# Recognition of cardiotrophin-2 by a helical minibinder

A phenylalanine on one of the target's helices lay at the heart of this site, flanked by charged residues and facing a loop that carried a tyrosine and a proline. The target was cardiotrophin-2 from the frog family Pipidae, possibly a single domain of it, and the binder was a miniprotein of 63 residues. All structures and outcomes here were computed rather than measured, so they amount to predictions of binding.

Target sequence: MEVLRAIVEASPDILSMQQEQETLAAKEQKEQVLNLVTSIQKQSDALVKEYLSHQGAPFSSNGFSYPLHQLKDLPWLDINLLPSSPWKSLVFSLSAYSTLIGWFESTLKWQRKLNSRAQKLIDHLEASYQHVRALSSSLSSLLQEPIPTSQAMPEIKEVFTQKVTGYGVCQCFCDWMAQTKRDMENLVAETSV

Starting binder sequence: DDDDDLEELLEYLKEMFKFFSRFFAELQKKSSSGGSGSKDLEEFLKMFERWMDAFLKELRKNQ

This is the structural model for those sequences.
């Protein structure tokens, strides 16, 4: 077995075919991740509005808004901190997704208590949570980078603060989906073929 | 029951006003231009008014 492997690896034609298959597989994997994040973004379009509509006043009022970046513990997208390389930007995003996953867990816990009868909202939040996990796992595999460990989420007992934080989680999720889609589009465009 | 509901409401309002106060303080700190800072403050006050109006409407509906 080792002698046969050495003969195969030493042959220029066989090595060229192996490299071509690995290049094609890598391109296909990038396209699959792009398709995944594109699908997630499309399904997330209504999440913020749906979330706010179930929280009561003042969140449910028409035209409600809040400068959510005041929520400093959320992993907000800051374009000025992103690496210029799409690959490095995607690696950077893994830590944001690890933190966001923890915040989705807290948000689901709060909303299941606060809005236990809002099944459509709960299902959408659960789906979004699973989507971030799937995307994070797919990116980790593509980039060959481990998923970073996140710290435990702070405990929040106040109902208003739970609602505002969940609003921020939903918006942060949408912002990162759009950024990861942009990075994947650029990464796919960089791939020669 | 009625006293518990009022206590929960006041606790909710207290947290809401903490968020307003924190945002207002940051807005004042970031104000470096009279024109731009005045526009940001005006939008903040409109948001505050909308929040209070929505909250008062919800209270009237529960009476």
């Amino acid at each position: 077995m080792e002698v046969l492997r050495a003969i195969v690896e030493a042959s220029p034609d066989i090595l060229s075919m192996q490299q071509e298959q690995e290049t094609l597989a890598a391109k296909e994997q990038k396209e699959q991740v792009l398709n995944l994040v594109t699908s997630i973004q499309k399904q997330s379009d209504a999440l913020v509005k749906e979330y706010l509509s179930h929280q009561g006043a003042p969140f449910s009022s028409n035209g409600f808004s809040y400068p959510l970046h005041q929520l400093k513990d959320l992993p907000w997208l800051d374009i000025n901190l992103l690496p210029s390389s799409p690959w490095k930007s995607l690696v950077f995003s893994l830590s944001a997704y690890s933190t966001l996953i923890g915040w989705f867990e807290s948000t689901l816990k709060w909303q299941r208590k606060l809005n236990s009868r809002a099944q459509k909202l709960i299902d959408h939040l659960e789906a979004s949570y699973q989507h971030v996990r799937a995307l994070s796992s797919s990116l980790s595999s593509l980039l060959q980078e481990p998923i970073p460990t996140s710290q435990a989420m702070p405990e929040i007992k106040e109902v208003f603060t739970q609602k505002v934080t969940g609003y921020g989680v939903c918006q942060c999720f949408c912002d990162w989906m759009a950024q990861t889609k942009r990075d994947m589009e650029n990464l796919v465009a960089e791939t020669s073929v | 029951d009625d006293d518990d509901d009022l206590e929960e409401l006041l606790e909710y309002l207290k947290e809401m006003f903490k968020f307003f106060s924190r945002f207002f303080a940051e807005l004042q700190k970031k104000s470096s231009s009279g024109g731009s800072g005045s526009k940001d403050l005006e939008e903040f006050l409109k948001m505050f008014e909308r929040w209070m109006d929505a909250f008062l409407k919800e209270l009237r509906k529960n009476q």

That phenylalanine, target F160, was met by Y12, E15, M16 and F19 from the binder's first helix and by W51 from its second. Binder F23, E26 and M47 lay along the target's Y66–Q70 stretch, while binder F55 and E58 reached target A57. Each step was compared with the template, the best design up to that point.

## Step 1: Y12E and M16A

Changing Y12 to glutamate and M16 to alanine made the modelled interaction far weaker. In the template, Y12 had hydrogen-bonded to the backbone of target A57 and rested against V159, F160 and K163, while M16 lay against target P58 and F160. The variant could not be placed reliably, so its contacts were unknown. Losing two large neighbouring side chains may have removed more buried surface than this template could spare. The starting design was kept.

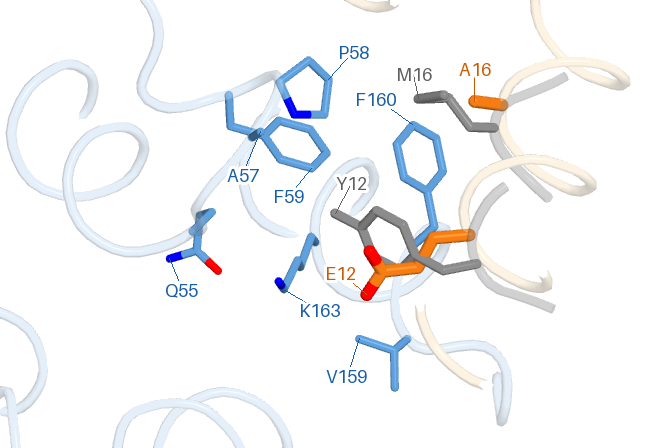
Y12E and M16A laid onto the template's pose near target A57, P58, F160 and K163, with old side chains in gray, new ones in orange and target residues in blue. These views use one predicted model apiece and draw its polar contacts as dashes; the text counts only contacts that most of the models share.

## Step 2: F19H and W51N

The pair F19H and W51N was predicted to be deleterious, and the template stayed. F19 had nestled among target Y66, L71, F160, T161 and V164, and W51 had covered target P58, F64, Y66 and F160. No dependable pose emerged. Both replacements were more polar, and asparagine was much smaller than tryptophan, but their effects could not be separated.

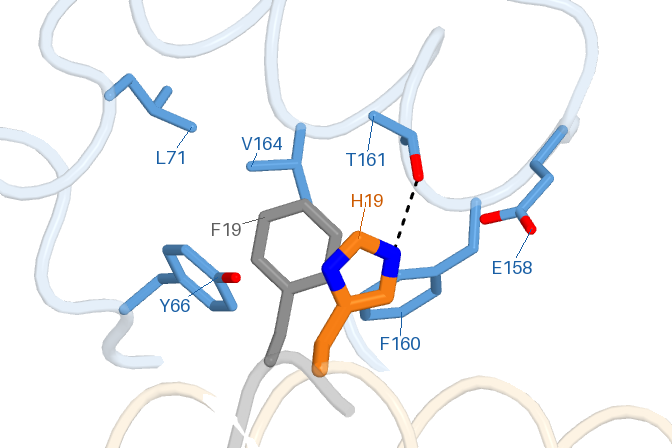
F19H among target Y66, L71, F160, T161 and V164.

## Step 3: F23W and E26T

With F23W and E26T, the design ranked far worse and was set aside. F23 had leaned on target P67 and Q70, and E26 had hydrogen-bonded to Q70. The variant's position was uncertain, but tryptophan might have crowded this edge of the site, and threonine might have been too short to reach the glutamine.

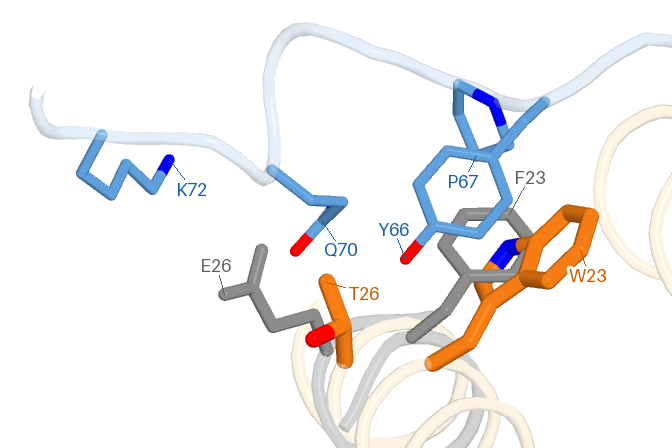
F23W and E26T laid onto the template's pose beside target Y66, P67 and Q70.

## Step 4: Y12E and W51N

Combining Y12E with W51N was predicted to destabilize the complex greatly, so neither was kept. Both original rings had touched target F160, one from each binder helix. Although no trustworthy pose was available, small polar replacements would plausibly have left that phenylalanine poorly covered.

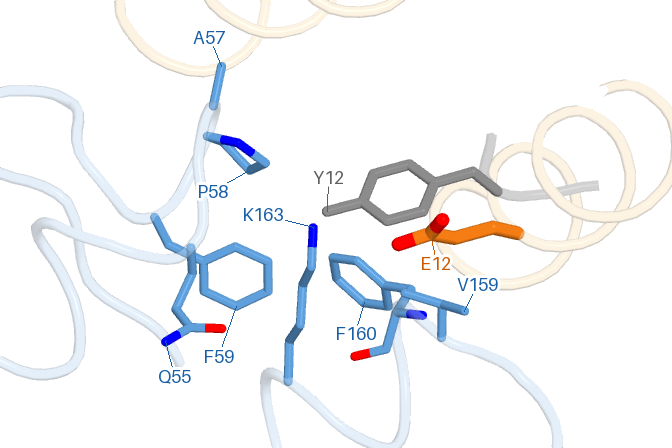
Y12E near target A57, V159, F160 and K163.

## Step 5: E15D and E58I

The modelled interaction became much weaker with E15D and E58I, and the template was unchanged. E15 had hydrogen-bonded to target T161 and touched F160, despite lying close to the like charge of target E158. Binder E58 had hydrogen-bonded to the backbone of target A57. Aspartate kept the charge with less reach, and an isoleucine side chain could form no hydrogen bond. Either might have mattered, but the variant had no reliable placement to show which.

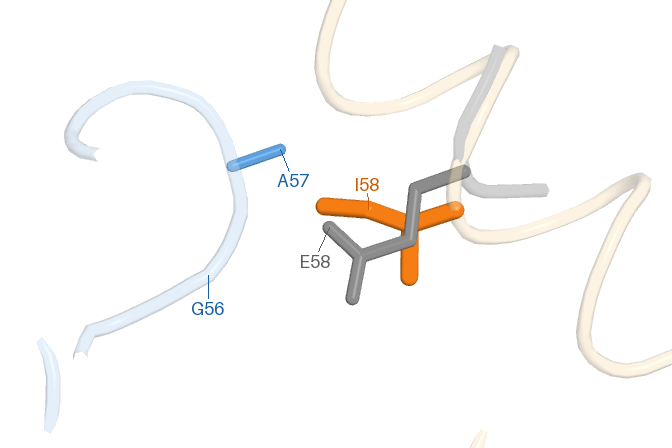
E58I laid onto the template's pose next to target G56 and A57.

## Step 6: Y12F and R50E

Y12F together with R50E ranked far worse and was dropped. Phenylalanine lacked the hydroxyl available to Y12 for its bond to target A57. R50, on the second helix, had only grazed target G63, though reversing its charge could have disturbed the binder's own electrostatics. The pose was unresolved, and the old contacts did little to explain so large a loss.

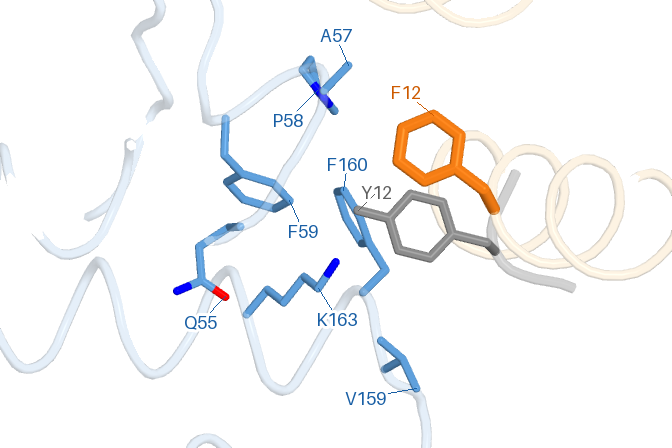
Y12F beside target A57, P58, V159 and F160.

## Step 7: M16Y and E26Y

Placing tyrosines at both sites, M16Y and E26Y, was predicted to be strongly deleterious. The flexible M16 had fitted against target P58 and F160, where a rigid ring might have been hard to accommodate. The other change replaced a hydrogen-bonding partner of target Q70. Without a credible pose these remained conjectures, and the template was retained.

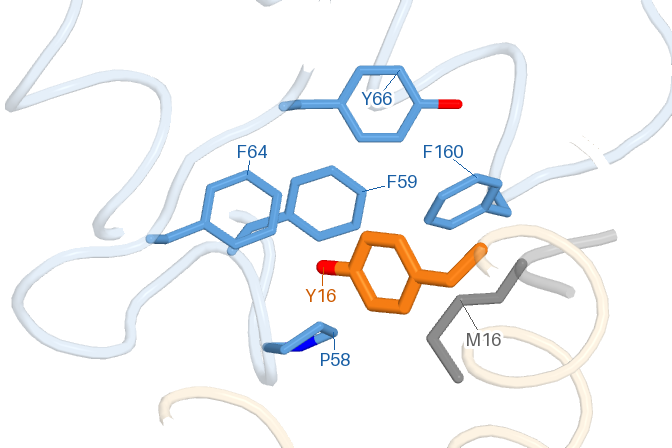
M16Y near target P58, F64, Y66 and F160.

## Step 8: Y12E and F23L

Y12E paired with F23L left the modelled interaction far weaker, and both were discarded. The changes removed aromatic rings at opposite ends of the first helix's binding face, one by target F160 and the other by P67 and Q70. The variant could not be docked with confidence, perhaps because both ends had lost surface at once.

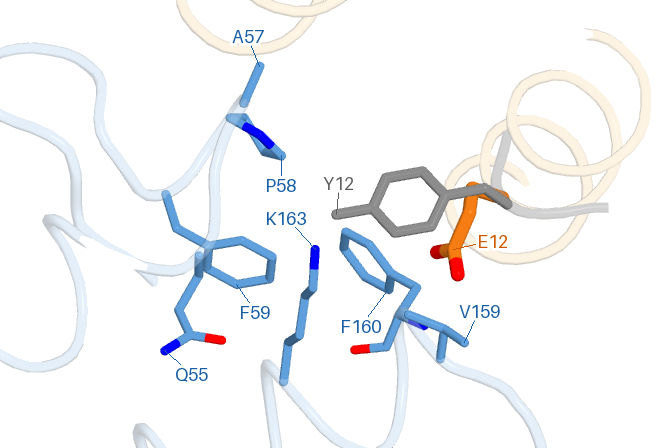
Y12E laid onto the template's pose near target A57, F160 and K163.

## Step 9: F19N and E26S

A large predicted destabilization followed F19N and E26S, leaving the template in place. Asparagine offered no ring to set between target Y66 and F160, and serine had much less reach toward target Q70 than glutamate. Lost packing was a plausible cause, though the variant's contacts could not be established.

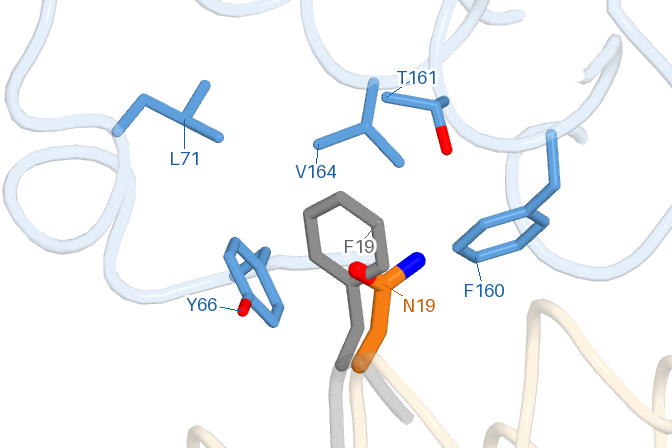
F19N laid onto the template's pose among target Y66, L71, F160 and T161.

## Step 10: A54L and E58S

The second-helix changes A54L and E58S ranked much worse and were not carried forward. A54 had lightly brushed target A57, P58 and S61, so leucine may have been too bulky for the gap. Serine may also have fallen short of the target A57 backbone that binder E58 had bonded to. No firm pose distinguished these possibilities.

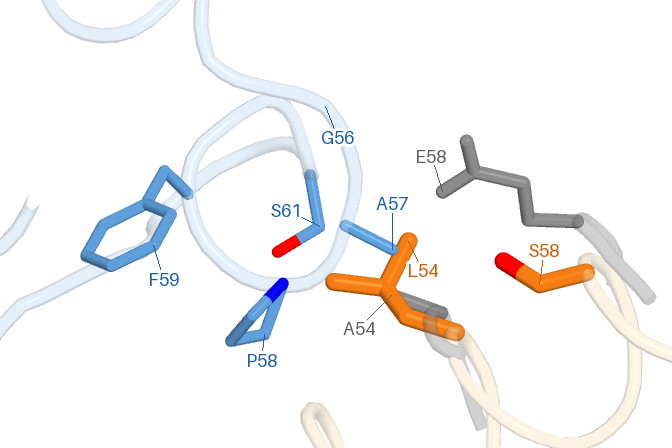
A54L and E58S laid onto the template's pose by target A57, P58 and S61.

## Step 11: Y12D and A54G

Y12D with A54G was predicted to be highly deleterious, and the template held. Aspartate gave up the tyrosine's broad contact with target V159, F160 and K163. Glycine removed a methyl group near target P58 and, being a poor helix former, might have loosened the second helix. The binding arrangement was again uncertain.

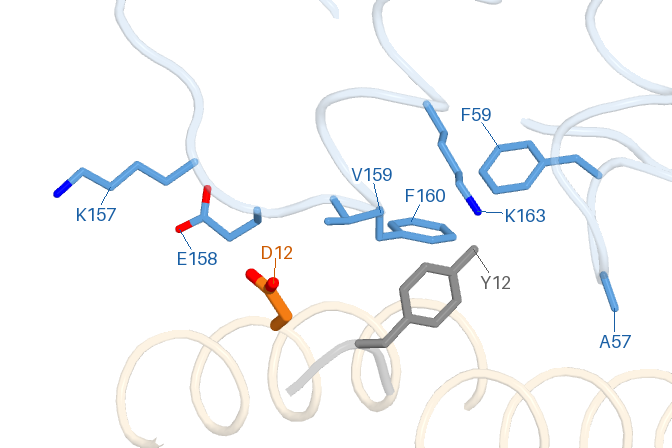
Y12D near target E158, V159, F160 and K163.

## Step 12: E15H and F19T

Introducing E15H and F19T greatly weakened the modelled interaction, so the pair was rejected. Histidine removed the like-charge pairing with target E158, but also replaced the carboxylate that had bonded to T161. Threonine probably covered little of the space between target Y66 and F160. No reliable pose was found, and any relief of repulsion was evidently insufficient.

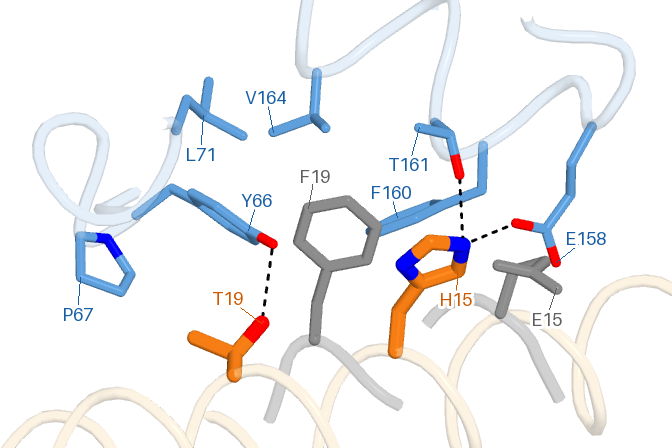
E15H and F19T near target Y66, E158, F160 and T161.

## Step 13: K18R and F19H

K18R and F19H were predicted to stabilize the complex greatly, and this variant became the template. K18 had made no persistent contact, whereas R18 formed a salt bridge with target E158. H19 still lay against target Y66, F160 and T161, and now hydrogen-bonded to Y66 and T161, though it no longer reached L71 or V164.

Neighbouring contacts shifted too. Binder E15 exchanged its hydrogen bond to target T161 for bonds to the backbone of V159 and F160, and binder F23 gained contact with target Y66. Binder E26 lost its bond to target Q70, and binder F55 drew away from target A57.

The arginine may have offset the repulsion between E15 and target E158, while histidine supplied both a flat ring and polar partners for nearby hydroxyls. Neither change was tested alone. F19H had ranked worse alongside W51N in step 2, so its value presumably depended on its companions.

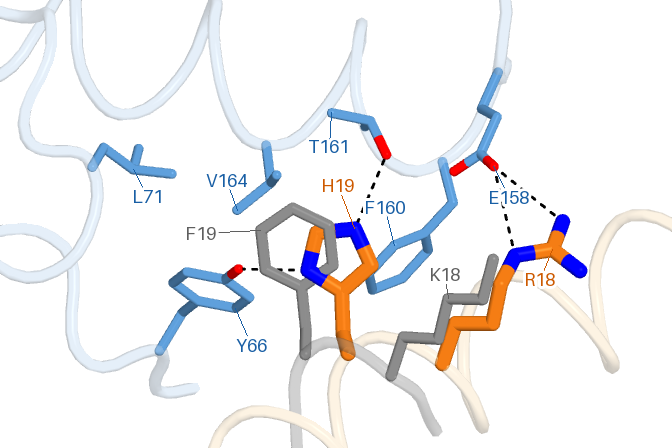
K18R and F19H beside target Y66, E158, F160 and T161.

## Step 14: Y12E and M16A

On the new template, Y12E and M16A made the modelled interaction stronger, and both were carried forward. E12 gave up the tyrosine's bond to target A57 and its contact with F160, but stayed against V159 and formed a salt bridge with K163. A16 still touched target F160, though no longer P58. Binder F55 now settled against target A57 and P58, perhaps using the room left by the smaller side chains.

The same pair had ranked far worse in step 1. The likeliest reading was that the polar network around R18 and H19 now held the first helix in place, so that bulk could be traded for a charge pair.

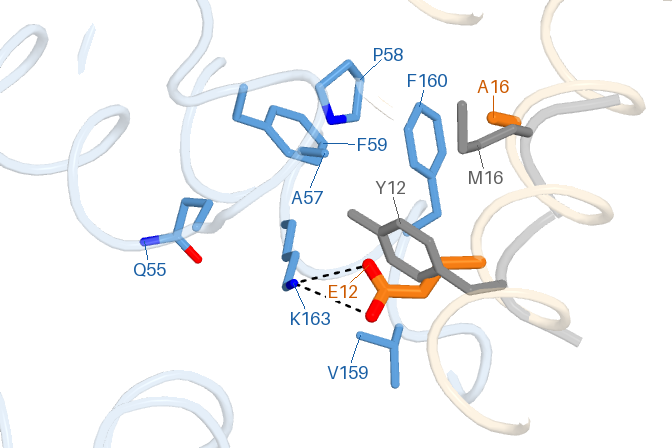
Y12E and M16A near target P58, V159, F160 and K163.

## Step 15: F23L and W51N

F23L with W51N ranked worse and was not adopted. L23 kept contact with target Y66 and Q70 but lost P67. N51 still touched target P58 and F64, and preserved a hydrogen bond that W51 made in this template to the backbone of target S65, but it no longer reached Y66 or F160. Binder H19 lost its hold on target T161, and E15 its side-chain packing with F160.

New contacts, from binder E12 to target F160 and K163 and from binder F20 to target Y66, evidently did not compensate. Every variant containing W51N had ranked worse, which suggested a need for the large ring, although that change was never isolated.

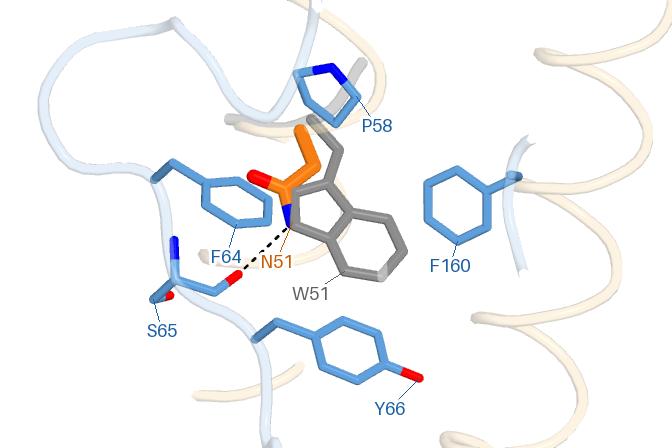
W51N near target P58, F64, S65, Y66 and F160.

## The resulting design

The best design was that of step 14, carrying Y12E, M16A, K18R and F19H. It ranked far better than the start, and its interface was predicted with confidence.

Final binder sequence: DDDDDLEELLEELKEAFRHFSRFFAELQKKSSSGGSGSKDLEEFLKMFERWMDAFLKELRKNQ

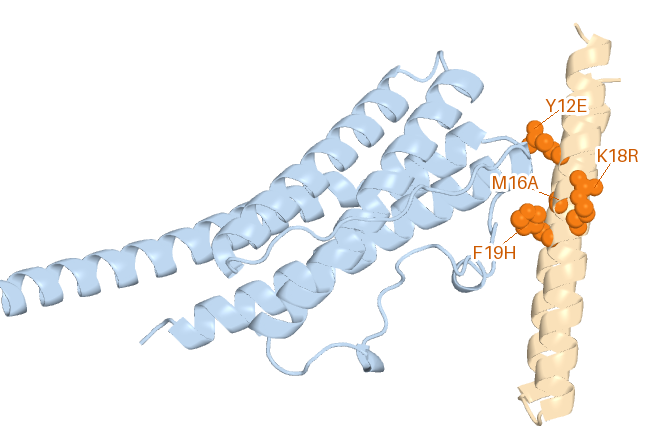
The final complex, with the target in pale blue, the binder in pale orange and the side chains that differ from the start as orange spheres.

## What the target asked of a binder

The predictions favored an aromatic centre with a matched polar rim. On the binder, a large ring at position 51 spanned target P58, F64, Y66 and F160, while phenylalanine at 23 covered Y66, P67 and Q70. Binder M47, A54 and F55 added nonpolar contact around target P67, P58 and A57.

Along the first helix, the favored combination was arginine at 18 for target E158, histidine at 19 for Y66 and T161, and glutamate at 15 for the backbone of V159 and F160. Only with these in place were glutamate at 12, facing target K163, and a small residue at 16 predicted to be beneficial.

The predictions argued against small polar residues at 19 or 51, added bulk at 16, 23 or 54, and trimming positions 12 and 16 before that polar network existed. Because every change came in a pair, these cautions applied to the combinations tried and were only suggestive for single residues.